The target was [ribosomal protein bS18]-alanine N-acetyltransferase from Pseudomonadota, or possibly one domain of that enzyme. Its binding site spanned helices, a strand and adjoining loops, which together presented a hydrophobic patch bordered by lysines, asparagines and a glutamate.

Target sequence: MLKRKNTNINFLYDIYCSVKDNNEKKWGKAEFTEFIQKKHNIFILSEPNPVGYLKATITKDQMEIISFIIDKKFRKKGIGKALLNKVLVIAANKKVNSIFLEVSVENKIAINLYKKSNFLKVGERKNYYSRKDRKVNAYIMKLNFS

The starting design was an 88-residue minibinder: EVVVPKEDLKKVRKRLNKAILTGDPKKFVKVLREILKEYGVDDVDFLSEEEVEDLPGPILFFNKDKGELYVFFNDGDDIIFIVFSVEQ

In silico complex, binder last:
Amino acid sequence: MLKRKNTNINFLYDIYCSVKDNNEKKWGKAEFTEFIQKKHNIFILSEPNPVGYLKATITKDQMEIISFIIDKKFRKKGIGKALLNKVLVIAANKKVNSIFLEVSVENKIAINLYKKSNFLKVGERKNYYSRKDRKVNAYIMKLNFS
Amino acid sequence: EVVVPKEDLKKVRKRLNKAILTGDPKKFVKVLREILKEYGVDDVDFLSEEEVEDLPGPILFFNKDKGELYVFFNDGDDIIFIVFSVEQ
């Protein structure tokens, strides 16, 4: 059954907002809607049930993973690996040359996942994230498809 | 809403996920049209493989508890929402 487009956007946005994370500020509905309507943007939900998502964008021949969230109740169950593997397959099929991302130096679980997927640390940004009364550095990590 | 036998929902989900992973929206539309016709939806002309070349990828959401598979995709004009559910 097909439904009106405005209802479809509201339903999808509610799903996006339902994925919990303490450190990520959710986009507003207008920004989220604009993102999912552009051909170079990628939004993937976890399966089964949407307890995680991944947002990415392709500019020229590079992909950037913008955000990658798994509800903390559902971490360490392979859901993050499955989402990352999906975006890696999409990137290869779209023939991008590389994927890059920023990740908090404190996020050891994500860093290890990226390393196991052949991402390499290629830089570091000082005081990139704000955490209440302190700043946290970010690693820049990159995967090349050469 | 497309009602399918209980054992078919996993097969439909697998076929659609495989098509999504190609990153090719034409392949996704082709597979979706085939599935719809297999389950008795004959009017699939609104799904043109040739018009979706530059569209964003589809989004799947599987509600395992309700036995429902939701498919969101942009057909060039609108975001379309299709539900595959288990017959009961």

Nothing was measured experimentally, and all structures and binding effects described here were predicted by computation.

In the starting model, binder residues I59, F61, Y70 and F72 covered the patch formed by target F11, L12, I15, F43 and L45. Binder F62 and K64 made backbone hydrogen bonds to target N49, while binder R13 and D54 formed salt bridges with target E47 and K39, respectively. Each trial modified the best design so far, called the reference, and was compared with it.

Trial 1 made the substitution F46Y, which came out ahead in the prediction and was carried forward. The phenylalanine in this binder loop had rested against target L2, whereas the more polar tyrosine made no lasting contact. Binder I82 also left target L2, but binder F72 gained packing against target I15, and binder I79 against target Q37. Any benefit therefore seemed indirect.

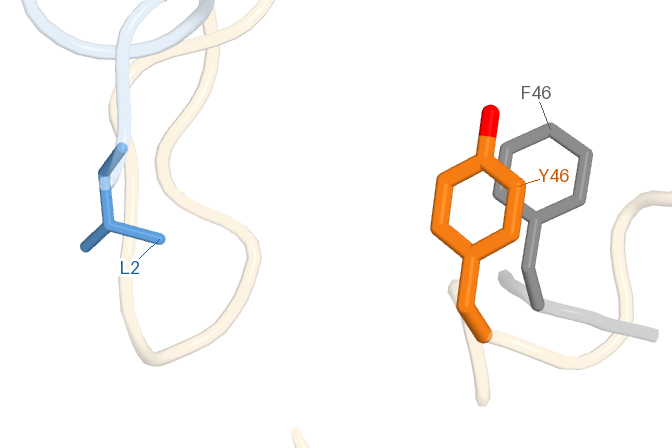
F46Y beside target L2, with the old side chain in gray, the new one in orange and the target's residues in blue. Only one of the repeated predictions is pictured each time, with dashes for its possible hydrogen bonds; some don't hold up in repeat predictions, and the text doesn't count them.

In trial 2, D78E was expected to reduce affinity. The loop aspartate had lain against target K5, and with glutamate the binder could not be placed reliably on the target. The charge was unchanged, so the extra length may have mattered, but the model offered no firm explanation.

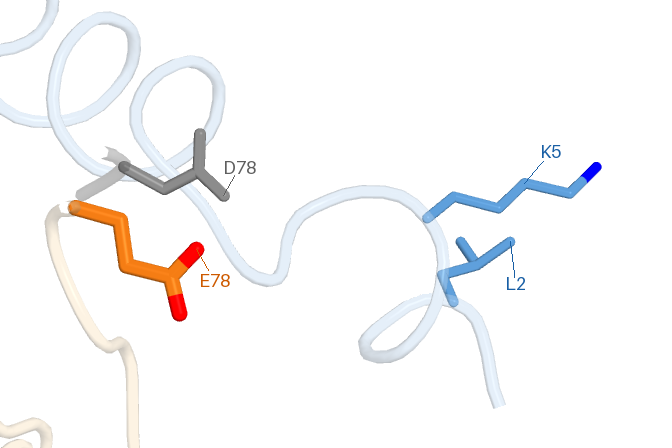
D78E with target L2 and K5.

Trial 3 combined G57F and I80L, a pair that was expected to enhance affinity and became part of the reference. The loop glycine had made no steady contact, but phenylalanine reached target I42 and I90. In binder strand 4, I80 had only grazed target N8, while leucine leaned on target R4. Some packing against target K5, I9 and I15 was lost. Covering the isoleucines with an aromatic ring was a plausible source of the gain, although neither substitution was tested alone.

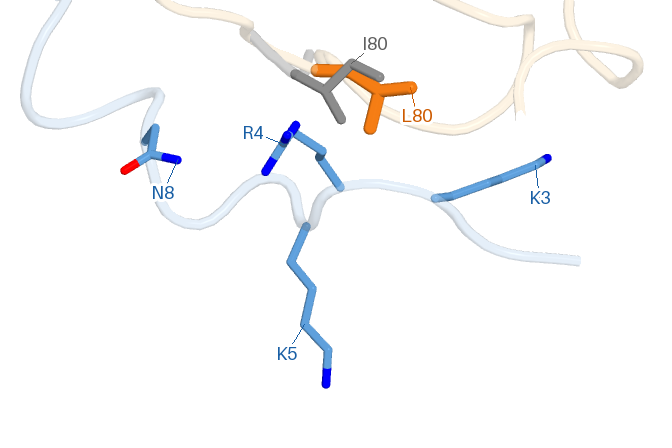
I80L with target K3, R4, K5 and N8.

I79T, in trial 4, left predicted affinity about the same, and the reference was retained. The strand 4 isoleucine had packed against target I36 and Q37, whereas the smaller threonine merely brushed target K3, R4, K5 and I9. Binder L80 also lost target R4. Those packing contacts apparently contributed little.

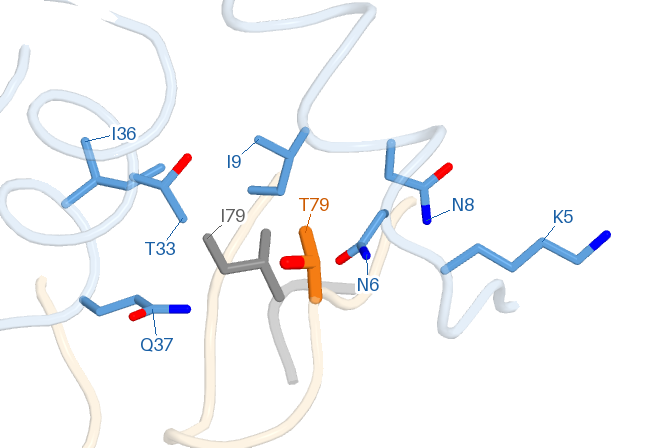
I79T among target K5, I9, I36 and Q37.

Trial 5 tested K64T, which came out far behind in the prediction. The loop lysine had lain against target P48 while its backbone bonded to target N49. With threonine, no reliable binding arrangement emerged. A side chain branched close to the backbone may have disfavored the loop conformation needed here.

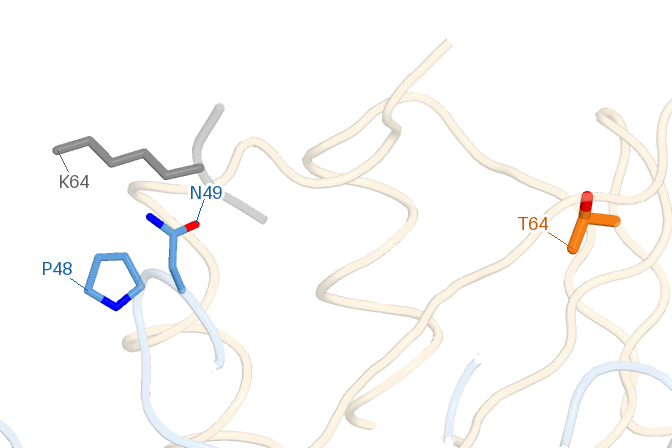
K64T laid onto the earlier design's pose, beside target P48 and N49.

In trial 6, F57Y was expected to reduce affinity. Tyrosine preserved the ring's contacts with target I42 and I90 and also touched target K94, but the backbone hydrogen bond from binder G23 to that lysine disappeared. The added hydroxyl may have disturbed the lysine or been poorly accommodated beside the hydrophobic surface.

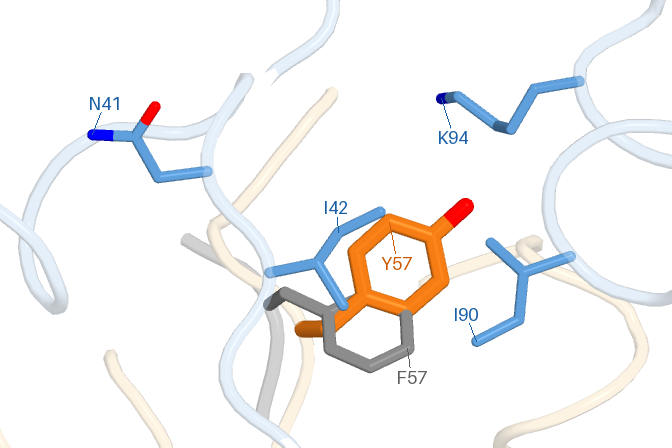
F57Y with target N41, I42, I90 and K94.

Trial 7 introduced F81S, which came out ahead in the prediction and was kept. In strand 4, a ring pressed against target N8 gave way to a hydroxyl that hydrogen-bonded to it. Binder D65 gained a hydrogen bond to target N49, and binder P56 and F62 gained packing against target K38 and E47, respectively. Binder G23 lost its bond to target K94, and binder L80 its contact with target R4. A small polar partner probably suited the asparagine's amide, though the shifts elsewhere may also have helped.

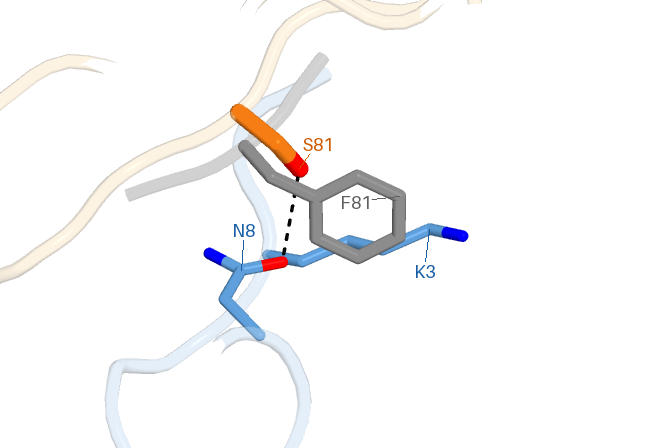
F81S with target K3 and N8.

S81L, in trial 8, fell behind in the prediction. Leucine packed against target N8 and F11 but could not supply serine's hydrogen bond. The contacts of binder F62 with target E47 and binder D65 with target N49 vanished, while binder G23 regained target K94. This partial reversal of the preceding trial suggested that a small polar group was worth more here than hydrophobic bulk.

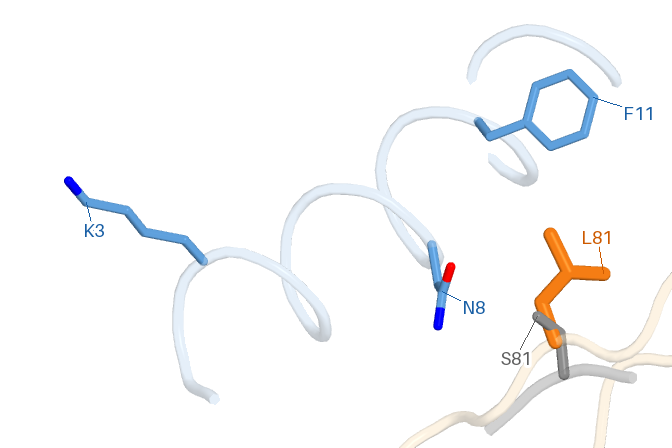
S81L with target K3, N8 and F11.

Trial 9 paired Y46H with F62L and was expected to reduce affinity greatly. Histidine touched target L2, where tyrosine had made no steady contact. In strand 2, leucine preserved the backbone pairing with target N49 but lost the phenylalanine's packing against target E47 and P48. Aromatic rings stack well on proline, making that loss the likelier cause, although the substitutions were not separated.

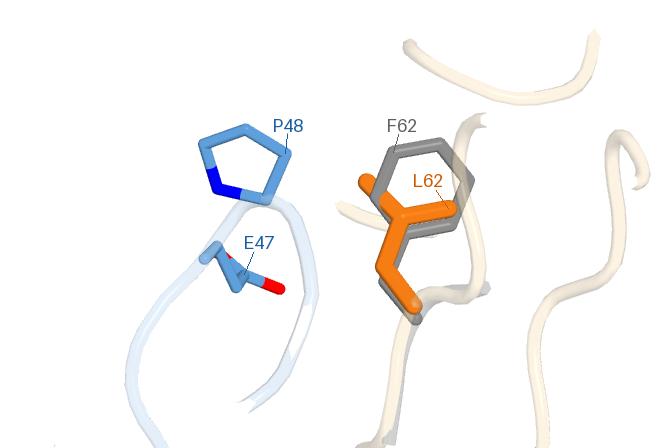
F62L with target E47 and P48.

In trial 10, I20L and I79L together were expected to enhance affinity, and both entered the reference. Binder position 20, in helix 1, only skimmed target I90 with either side chain. At binder position 79, leucine kept the backbone hydrogen bond to target N8 and packed against that residue instead of target I9, I36 and Q37. Binder P56 lost its contact with target K38. These contacts did not readily explain the improvement.

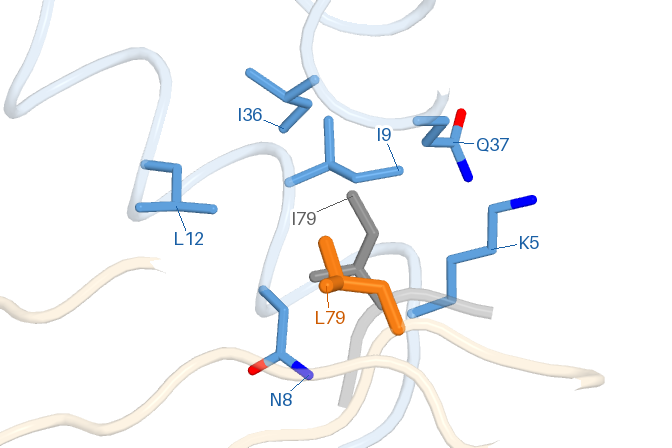
I79L among target N8, I9, I36 and Q37.

Trial 11, K64P with N74M, came out behind in the prediction. Proline lay against target P48 and N49, but the hydrogen bonds to target N49 from binder positions 64 and 65 were lost. Methionine in strand 3 reached target Q37, where asparagine had had no steady partner, and binder L79 gained target I9, L12 and I36. The added packing apparently failed to offset the lost bonds, for which proline's rigid backbone and missing amide hydrogen were possible causes.

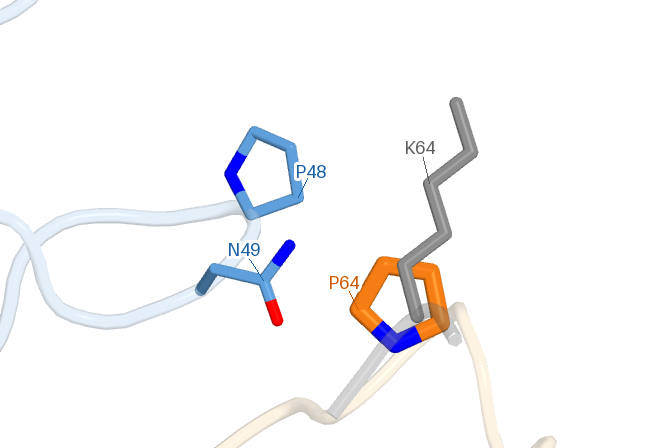
K64P with target P48 and N49.

L60V and F62L, in trial 12, came out far behind in the prediction. In strand 2, valine lost the faint contacts of binder L60 with target L45 and E47. Leucine at position 62 only grazed target P48 and P50, giving up both the ring's packing and the backbone pairing with target N49. Binder D65 and L79 lost their hydrogen bonds, and binder F72 left target F11. The large setback shared with trial 9 pointed toward F62L, without isolating it.

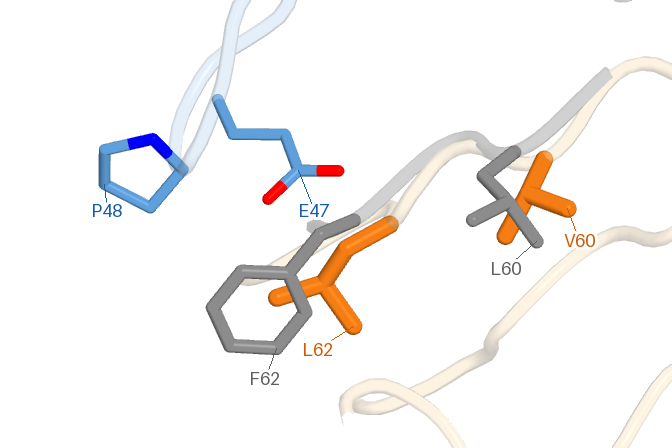
F62L and L60V with target E47 and P48.

Trial 13 combined F57T and K64S, which were expected to reduce affinity. Threonine scarcely reached target N41 and I42, in place of the ring's packing against target I42 and I90. Serine kept the backbone bond to target N49 and added a side-chain bond, but left target P48, and binder D65 lost its bond to target N49. Reduced nonpolar contact at either position could have accounted for the result.

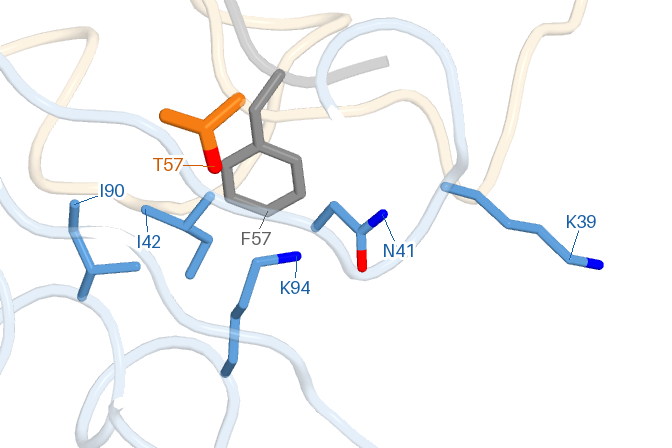
F57T with target N41, I42, I90 and K94.

In trial 14, L55E with F57Y fell behind in the prediction. Loop position 55 remained at the fringe of target K39, and glutamate formed no salt bridge despite its complementary charge. Tyrosine retained target I42 and I90 and added packing and a hydrogen bond with target K94. Binder P56 and N74 also gained contacts around target I36, while binder L21 lost target V89. As in trial 6, the tyrosine's additional contacts came with no predicted advantage.

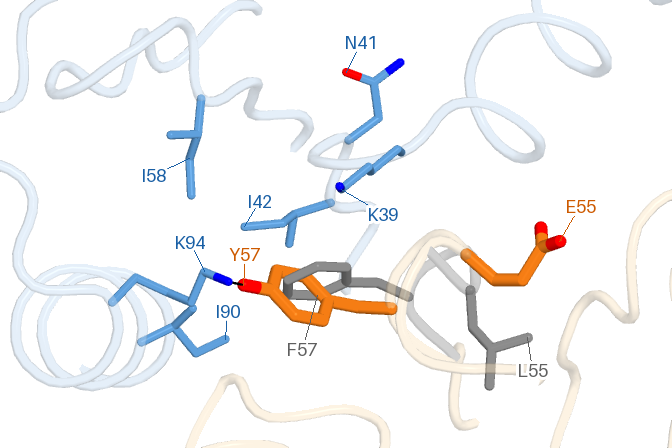
F57Y and L55E with target K39, I42, I90 and K94.

Trial 15 tested N17Q with S81T, and the pair was expected to reduce affinity. In helix 1, asparagine had hydrogen-bonded to target E47 and K86, but the longer glutamine held only E47, and nearby binder L21 lost target V89. Threonine kept serine's bond to target N8, adding packing there and a backbone bond to target K3. Further contacts appeared with target M1 and I9. The losses along the binder helix may have outweighed these gains, though a cost from threonine could not be excluded.

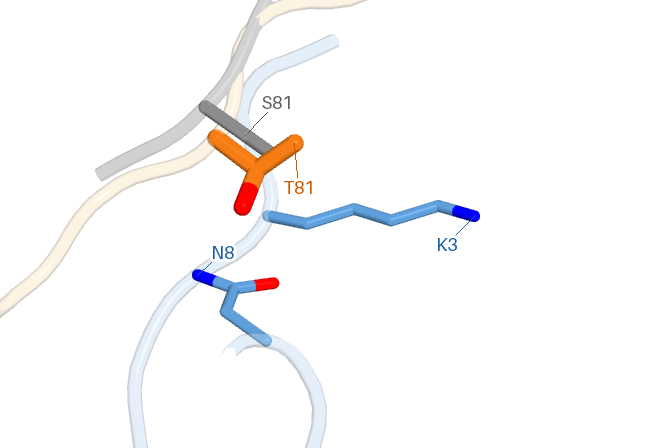
S81T with target K3 and N8.

D65E and S81E, in trial 16, came out behind in the prediction. Glutamate at loop position 65 still bonded to target N49, but at position 81 it hardly touched target N8, and serine's hydrogen bond was gone. Binder F62 lost its backbone pairing with target N49, and binder L21 and F72 lost target V89 and N8, respectively, although binder D43 gained target M1. The longer side chains may have unsettled closely spaced polar contacts.

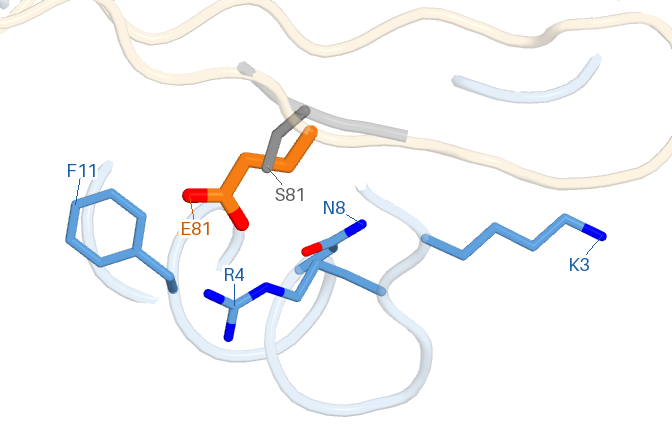
S81E with target K3, R4, N8 and F11.

Trial 17 joined L55T to K64T and was expected to reduce affinity sharply. Binder L55 had been only marginally in contact with target K39, whereas binder K64 had engaged target P48 and N49. The variant could not be positioned with confidence. Because K64T alone had done the same in trial 5, it was the probable cause.

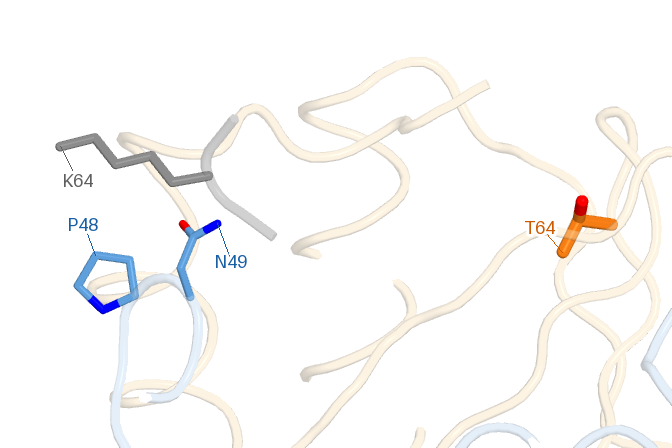
K64T superimposed on the earlier design's pose, with target P48 and N49.

In trial 18, L55M with F61Y came out about level in the prediction, and the reference stood. Methionine, like leucine, only brushed target K39. Tyrosine in strand 2 covered target F11, I15, L45 and P50 just as phenylalanine had, and binder L79 gained target I9. Preserving the aromatic ring seemed sufficient to maintain this part of the interface.

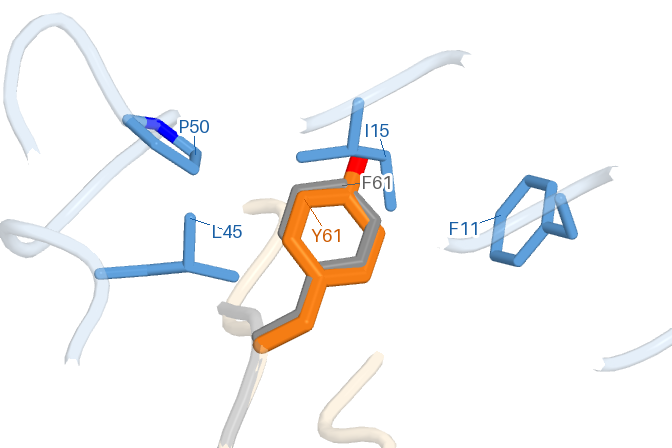
F61Y with target F11, I15, L45 and P50.

The best design overall was the one from trial 10, which carried I20L, F46Y, G57F, I79L, I80L and F81S. It came out far ahead of the starting design in the prediction, and its interface was modelled with confidence.

Final sequence: EVVVPKEDLKKVRKRLNKALLTGDPKKFVKVLREILKEYGVDDVDYLSEEEVEDLPFPILFFNKDKGELYVFFNDGDDLLSIVFSVEQ

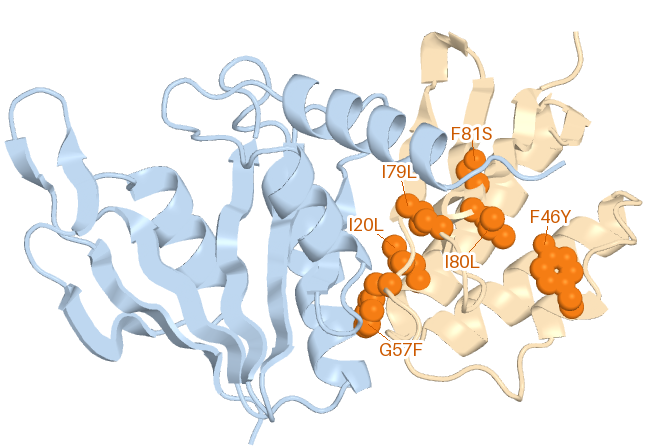
The whole final complex, with the target in pale blue, the binder in pale orange and the side chains that differ from the start as orange spheres.

Taken together, the predictions favored a hydrophobic center bordered by short polar side chains. Binder I59, F61, Y70 and F72 covered the patch around target F11, L12 and L45, although only position 61 was varied, and it tolerated tyrosine. Phenylalanine was the preferred residue at binder position 57, against target I42 and I90, and at position 62, against target E47 and P48. Binder residues 62 to 65 hydrogen-bonded to target N49, with lysine the best of those tried at position 64. Target N8 was best served by serine at binder position 81 alongside the backbone of binder L79. At the edges, binder R13 and D54 supplied salt bridges, binder N17 linked target E47 and K86, and binder L21 packed against the helix bearing target V89 and I90.

The predictions weighed most heavily against threonine at binder position 64 and against designs with leucine at position 62. They also disfavored tyrosine at 57, glutamate at 78 and bulky side chains at 81. Designs that added contacts elsewhere while loosening their hold on the target's E47 to N49 loop consistently came out behind.